The target is a diguanylate cyclase from Rhodoferax sp.

Target sequence: MVCIALLDIDHFKRVNDVCGHSVGDRVLQEFASIAMGVVREGEVFARWGGEEFLWVMVGKNPDSAIHAVDRLRALVGPSACWATQPGWPVSFSAGVAPLDPREGIEQALRQADDALYRAKVAGRAQTLVH

Starting binder: MLSEDEKLVLEAIDYIMKRYLKYLEKRGIDVSKLKFSSPSEDKLNPNSRWKVYLLPDGIRLIIERTPEGKNVIYFADKDGKLIPL

This is the structural model for those sequences.
């Protein structure tokens, strides 16, 4: 069973605007480094956009996919590297969808993107499932 | 023999790669001259470690299978720094 998650760093434009693009780049690099600690064998982790990442999770249903994303969330908040801007917390929003072989990756991405949008509208810093 | 999950992962990798290639074409890069290994054959080989495609201006498209078997796809500059899309 395969699930996908679209991950989007909250308020990343503000990080760049307030802290500068070199700090923004460090946030992206550290986020990716932390994520690699929870990505498992056979899974995929890919840069998807300027502040977006795609995670293909193997052997997971939607509930276990949320748990995996929550493990990542617990690690991201305390990272010291983005504390170069004192007291600036970094969080992310996520949308999860199952990858149904009958519907394919494009439909799963649309569903994950819709869930991600809903997570942002609902207040960010959370994971929603399609 | 590939499991159903492995087939889905390969389909996802293929889709991601096509999106990267489309992004490169939008930026004026002639992707027909790039050399890419097939992800399905190389990515499932437990001894496959690195696929790096050198692009104009020193940009690299990196498809990496880590020693732990994780698949990572991103753009990097000549120094290995991640590039925003």
């Amino acid at each position: 069973m395969v699930c996908i998650a679209l991950l989007d760093i909250d308020h990343f434009k503000r990080v760049n605007d307030v802290c500068g693009h070199s700090v923004g780049d460090r946030v992206l690099q550290e986020f990716a480094s932390i994520a690699m600690g929870v990505v498992r064998e056979g899974e995929v982790f890919a840069r998807w956009g300027g502040e977006e990442f795609l995670w293909v999770m193997v052997g997971k249903n939607p509930d276990s996919a949320i748990h995996a994303v929550d493990r990542l969330r617990a690690l991201v908040g305390p990272s010291a590297c983005w504390a170069t801007q004192p007291g600036w917390p970094v969080s992310f929003s996520a949308g999860v969808a199952p990858l149904d072989p009958r519907e394919g990756i494009e439909q799963a991405l649309r569903q994950a993107d819709d869930a991600l949008y809903r997570a942002k509208v609902a207040g960010r810093a959370q994971t929603l499932v399609h | 023999m590939l499991s159903e999950d492995e087939k889905l992962v390969l389909e996802a990798i293929d889709y991601i790669m096509k999106r990267y290639l489309k992004y490169l074409e939008k930026r004026g890069i002639d992707v027909s001259k790039l050399k890419f290994s097939s992800p399905s054959e190389d990515k499932l080989n437990p001894n496959s470690r690195w696929k790096v495609y050198l692009l104009p201006d020193g940009i690299r498209l990196i498809i990496e299978r880590t020693p732990e078997g994780k698949n990572v796809i991103y753009f990097a500059d000549k120094d290995g720094k991640l590039i925003p899309l």

All structures and outcomes here are computed predictions, and none comes from an experiment.

## Mutant 1: N71P

Q: Binder N71, in strand 3, pairs its backbone with target E43 and F45 and touches V44. What does N71P do?

A: It is predicted to be very harmful, so the starting binder remains the baseline. P71 only grazes the target, and binder G69 and L73's precursor I73 lose backbone bonds to target G42 and R47, respectively. Proline lacks a backbone NH, which probably disrupts the strand pairing.

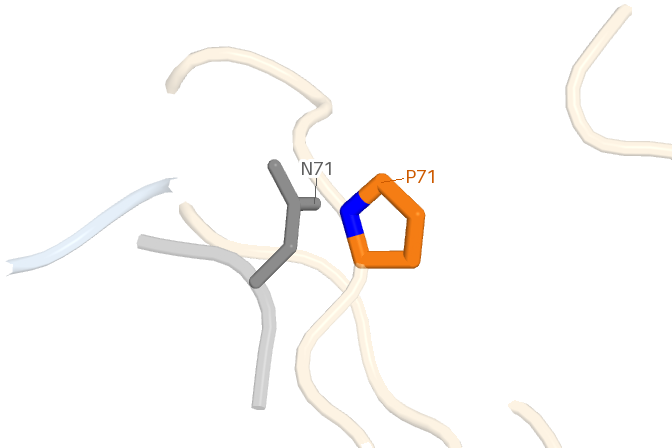
N71P, with the old binder overlaid on the new pose, the old side chain gray and the new orange; target residues, blue in close-ups, are too distant to appear. Dashes in these pictures mark polar contacts in a single prediction; only those that persist from model to model count as bonds in the text.

## Mutant 2: P84Q

Q: Binder loop residue P84 brushes target R47. How does P84Q fare?

A: The change is predicted to be harmless but no help, and is dropped. Q84 rests against target G50, its amide finding no hydrogen-bond partner on the target.

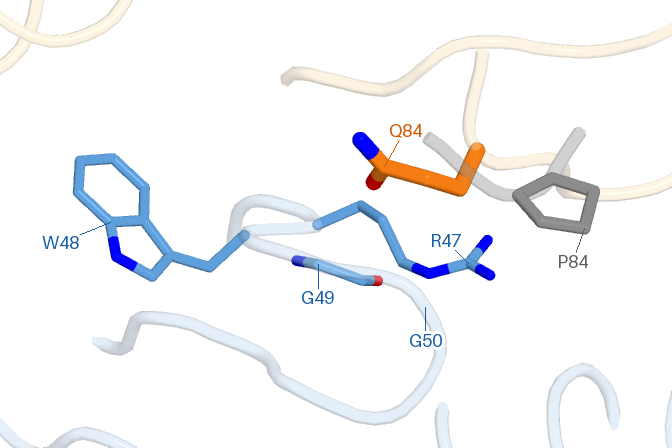
P84Q beside target R47, W48, G49 and G50.

## Mutant 3: K70W

Q: K70, in binder strand 3, lies against target M36 and V39 and hydrogen-bonds to their backbones. What about K70W?

A: This mutant is less likely to bind, by the model. W70 makes no lasting contact, and strand bonds to target G42 and E43 disappear. A rigid ring probably cannot reach the backbone oxygens as lysine's flexible amine does.

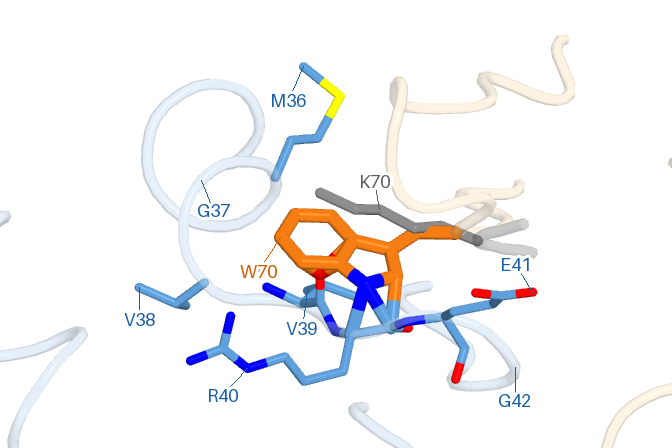
K70W with target residues M36 through G42.

## Mutant 4: K70L

Q: With K70 back against target M36 and V39, what follows from the smaller K70L?

A: It is predicted to be harmful. L70 merely skims target G42 and E43, and binder I73 loses its bond to target R47. Leucine's side chain cannot hydrogen-bond, suggesting that bulk alone was not tryptophan's problem.

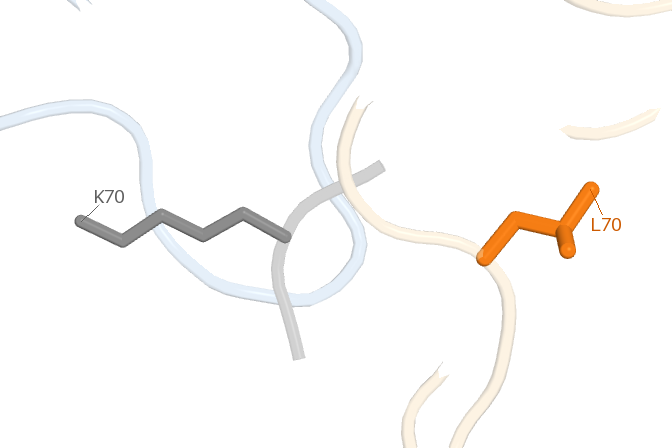
K70L, with the old binder overlaid on the new pose and no target residue in range.

## Mutant 5: L8Y+K70Y+I83W

Q: Binder L8, in helix 1, touches target V2, L99 and P101; K70 holds target M36 and V39; loop residue I83 bonds through its backbone to target R47. How does L8Y+K70Y+I83W do?

A: By the model, it is far less likely to bind. Y8 loses target L99, Y70 only grazes target E43, and W83 keeps its backbone bond. Strand bonds to target G42 and E43 go too. Losing lysine plausibly contributes, but no single mutation can be blamed.

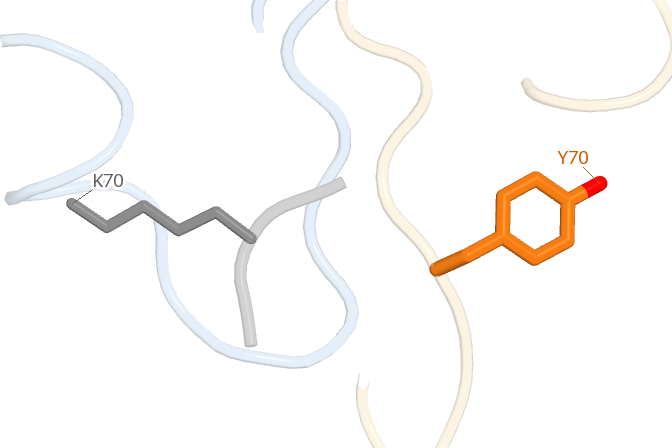
K70Y, with the old binder overlaid on the new pose and no target residue nearby.

## Mutant 6: I73L

Q: I73, in binder strand 3, pairs its backbone with target F45 and R47. Does I73L matter?

A: It is predicted to be helpful and becomes the baseline. L73 keeps the same pairing, while binder I16 loses touch with target W48. These contacts do not explain the gain.

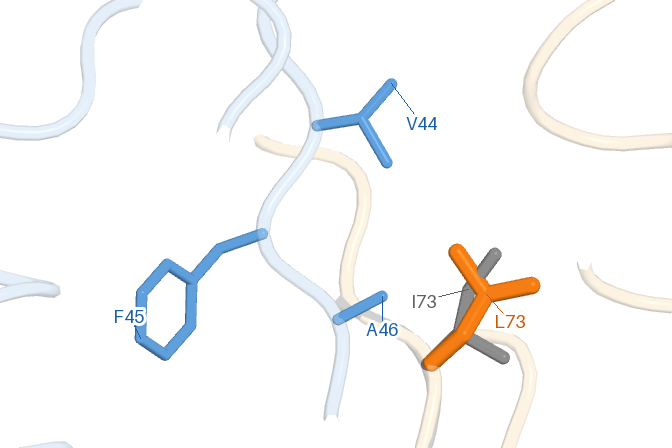
I73L next to target V44, F45 and A46.

## Mutant 7: E68I

Q: Binder loop residue E68 lightly touches target E41. What comes of E68I?

A: The mutant is less likely to bind, by the model, despite removing an acid near another acid. I68 still only brushes target E41, and binder K70 no longer nestles against target M36. The altered loop may position that lysine less well.

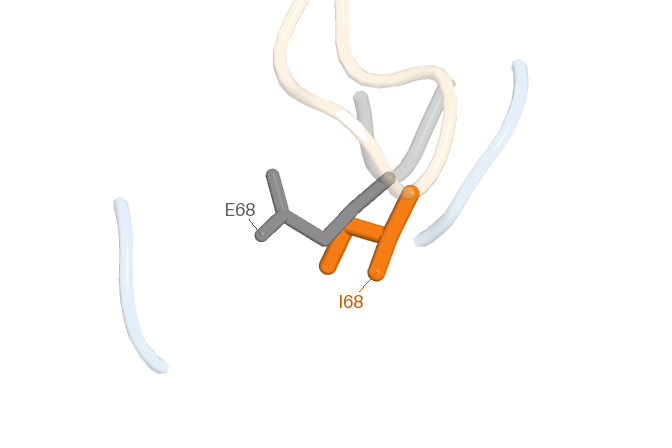
E68I, with no target residue close enough to show.

## Mutant 8: E11Q

Q: E11, in binder helix 1, has no lasting contact with the target. What does E11Q do?

A: It is predicted to be neutral and is not kept. Q11 also stays clear of the target, so this charge seems to matter little.

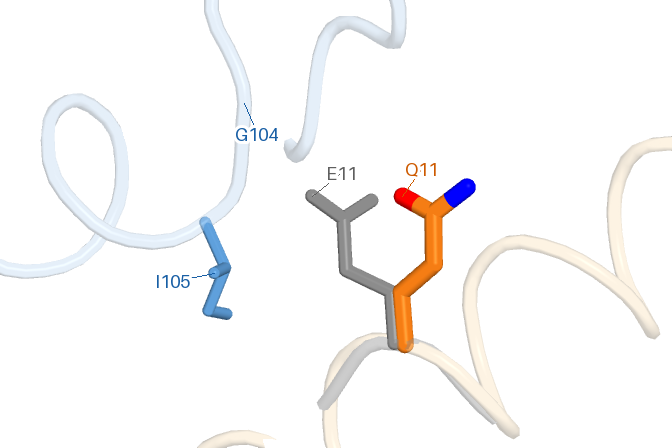
E11Q near target G104 and I105.

## Mutant 9: P84Q

Q: In the baseline carrying I73L, binder P84 still brushes target R47. What does P84Q do here?

A: This time it is predicted to be helpful, and it joins the baseline. Q84 settles against target F12, H21 and L28, hydrogen-bonding to N16, D25 and the H21 backbone. Binder L82 also gains a backbone bond to target Q29. Glutamine's amide, both donor and acceptor, probably pays off only when it reaches this pocket; why it does so alongside L73 is unclear.

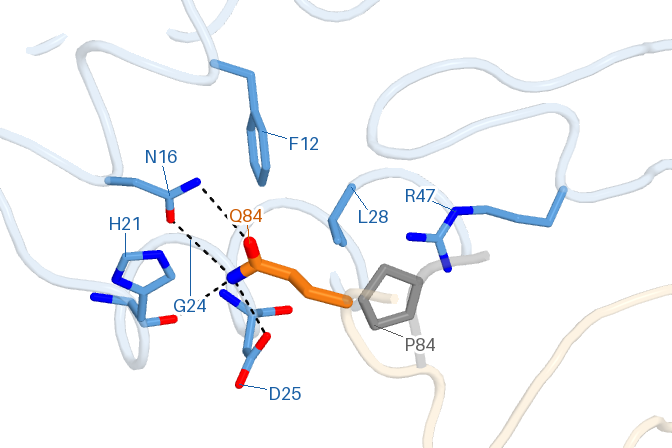
P84Q among target F12, N16, H21, D25, L28 and R47.

## Mutant 10: L82E

Q: Binder loop residue L82 now leans on target L28 and bonds through its backbone to target Q29. How does L82E fare?

A: It is predicted to be harmful. E82 forms a salt bridge with target R47 but gives up both earlier contacts, and the charge pair apparently cannot make up for them.

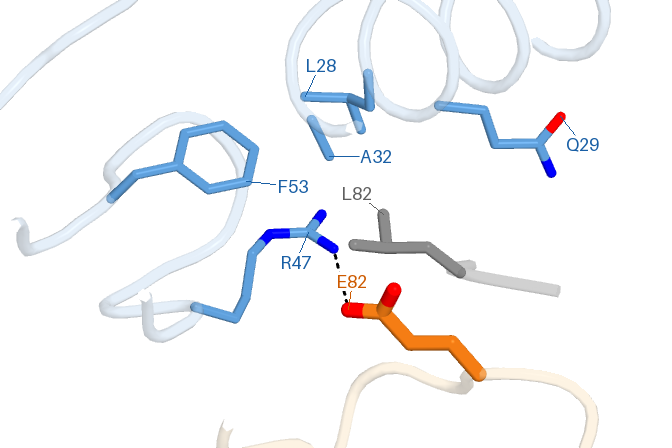
L82E with target L28, Q29, A32, R47 and F53.

## Mutant 11: I13D

Q: I13, in binder helix 1, sits against target V44. What happens with I13D?

A: Binding is much less likely, by the model. D13 still meets target V44, while binder I16 loses target A46. Pressing a charge against a hydrophobic side chain probably costs it water without offering a partner.

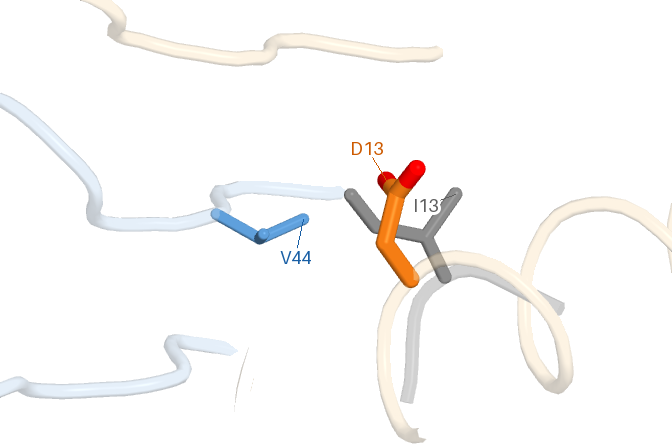
I13D beside target V44.

## Mutant 12: I16F

Q: I16, further along binder helix 1, touches target A46 and L54. What is the effect of I16F?

A: The prediction is that it is harmful. F16 reaches target V44, W48, L54, V56 and I105, but binder Y15 loses contact with target W48, and binder R19 its bond to that residue's backbone. The larger ring may crowd its neighbors out.

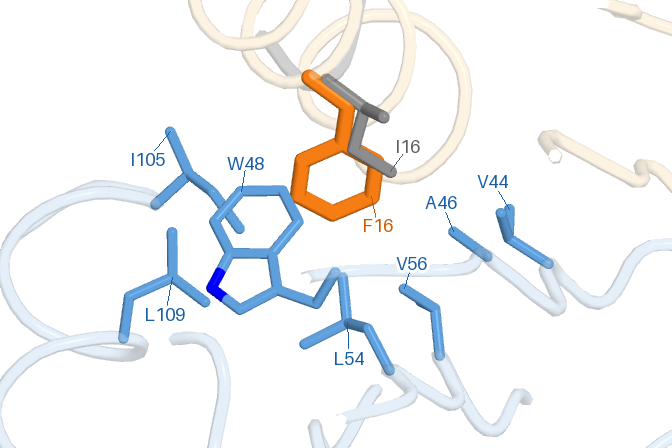
I16F amid target V44, A46, W48, L54, V56, I105 and L109.

## Mutant 13: Y20N+V72R+L82E

Q: Binder Y20, in helix 1, bonds to the target R47 backbone; V72, in strand 3, touches target M36; L82 holds target L28 and Q29. What about Y20N+V72R+L82E?

A: This mutant is more likely to bind, by the model, and becomes the baseline. N20 bonds to the backbones of target R47 and G49. R72 lies along target M36 and F45, bonding to the F45 backbone. E82 forms its salt bridge with target R47, this time keeping the Q29 bond. The added polar links may explain the gain, but no mutation can take sole credit, and L82E alone was predicted to be harmful.

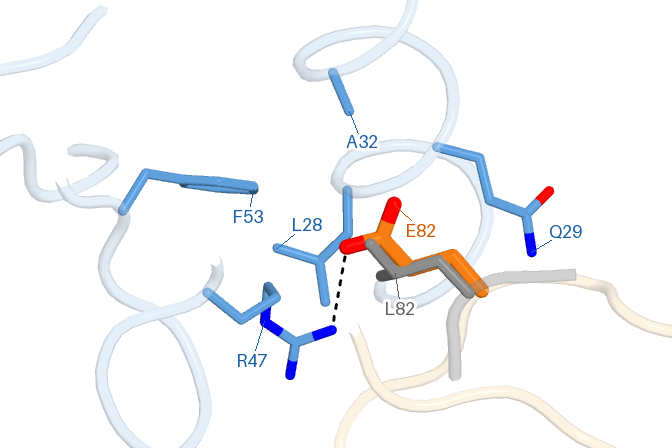
L82E in the combined mutant, with target L28, Q29, A32, R47 and F53.

## Mutant 14: S37E

Q: Binder loop residue S37 makes no persistent target contact. Does S37E change anything?

A: It is predicted to be harmless, with no gain, so S37 stays. E37 likewise finds no partner on the target.

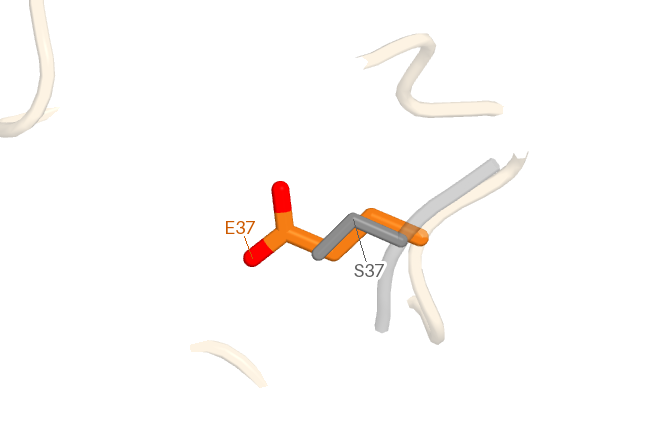
S37E, with no target residue in range.

## Mutant 15: R19K

Q: R19, in binder helix 1, now just rests on target W48. How does R19K compare?

A: Binding is about as likely as before, by the model, and R19 stays. K19 keeps the contact, probably because either long, positive side chain can lie against tryptophan.

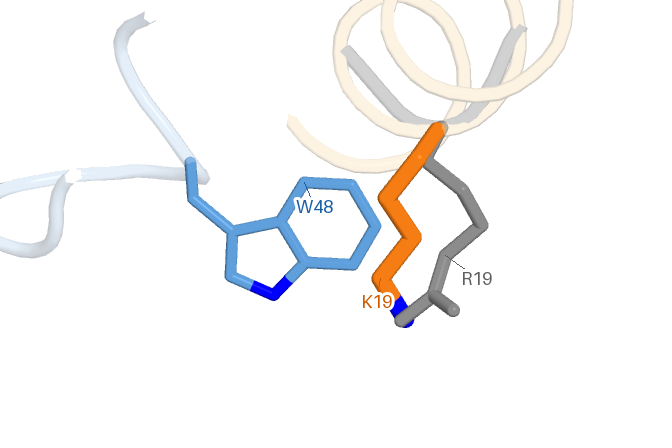
R19K against target W48.

## Mutant 16: L61V

Q: L61, in binder strand 2, has no stable contact with the target. What does L61V do?

A: It is predicted to be very harmful and is dropped. V61 also stays off the target, yet binder N20 loses its bonds to target R47 and G49, and binder Y23 loses target G49. The shorter side chain may support helix 1 less well from within the binder.

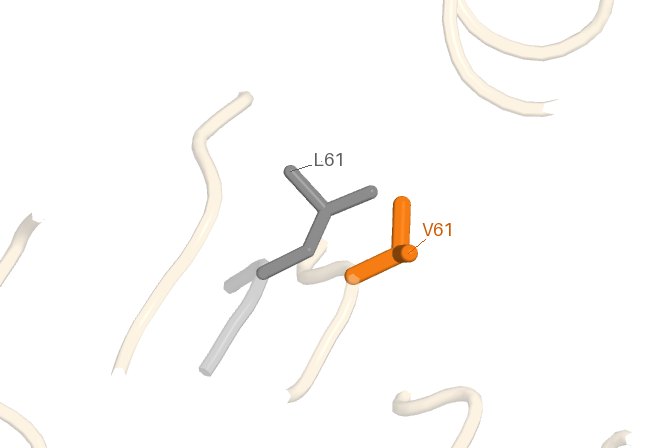
L61V, with no target residue near enough to draw.

## What this target wants

The best design is mutant 13, carrying Y20N+V72R+I73L+L82E+P84Q. By the model, it is far more likely to bind than the starting binder, and its interface is predicted with confidence.

Final binder: MLSEDEKLVLEAIDYIMKRNLKYLEKRGIDVSKLKFSSPSEDKLNPNSRWKVYLLPDGIRLIIERTPEGKNRLYFADKDGKEIQL

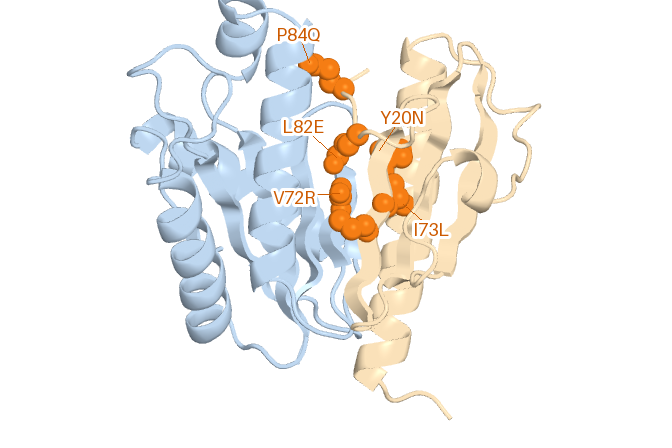
The final complex, target pale blue and binder pale orange, with side chains that differ from the start as orange spheres.

The predictions favor a binder strand, residues 69 to 73, whose backbone pairs with target G42, E43, F45 and R47. They prefer lysine at binder 70, reaching the target M36 and V39 backbones, and leucine over isoleucine at 73.

On helix 1, they favor hydrophobic L8, I13, Y15 and I16 over the target surface around V2, V44, W48, L54 and I105, with arginine or lysine at 19. Polar side chains suit sites with partners in reach: Q84 by target N16 and D25, and N20, R72 and E82 as a set around target F45, R47 and G49.

The predictions argue against proline at binder 71, aromatic or aliphatic replacements at 70, an acid at 13, a large ring at 16, isoleucine at 68, E82 on its own, and shortening L61, even though it lies off the interface.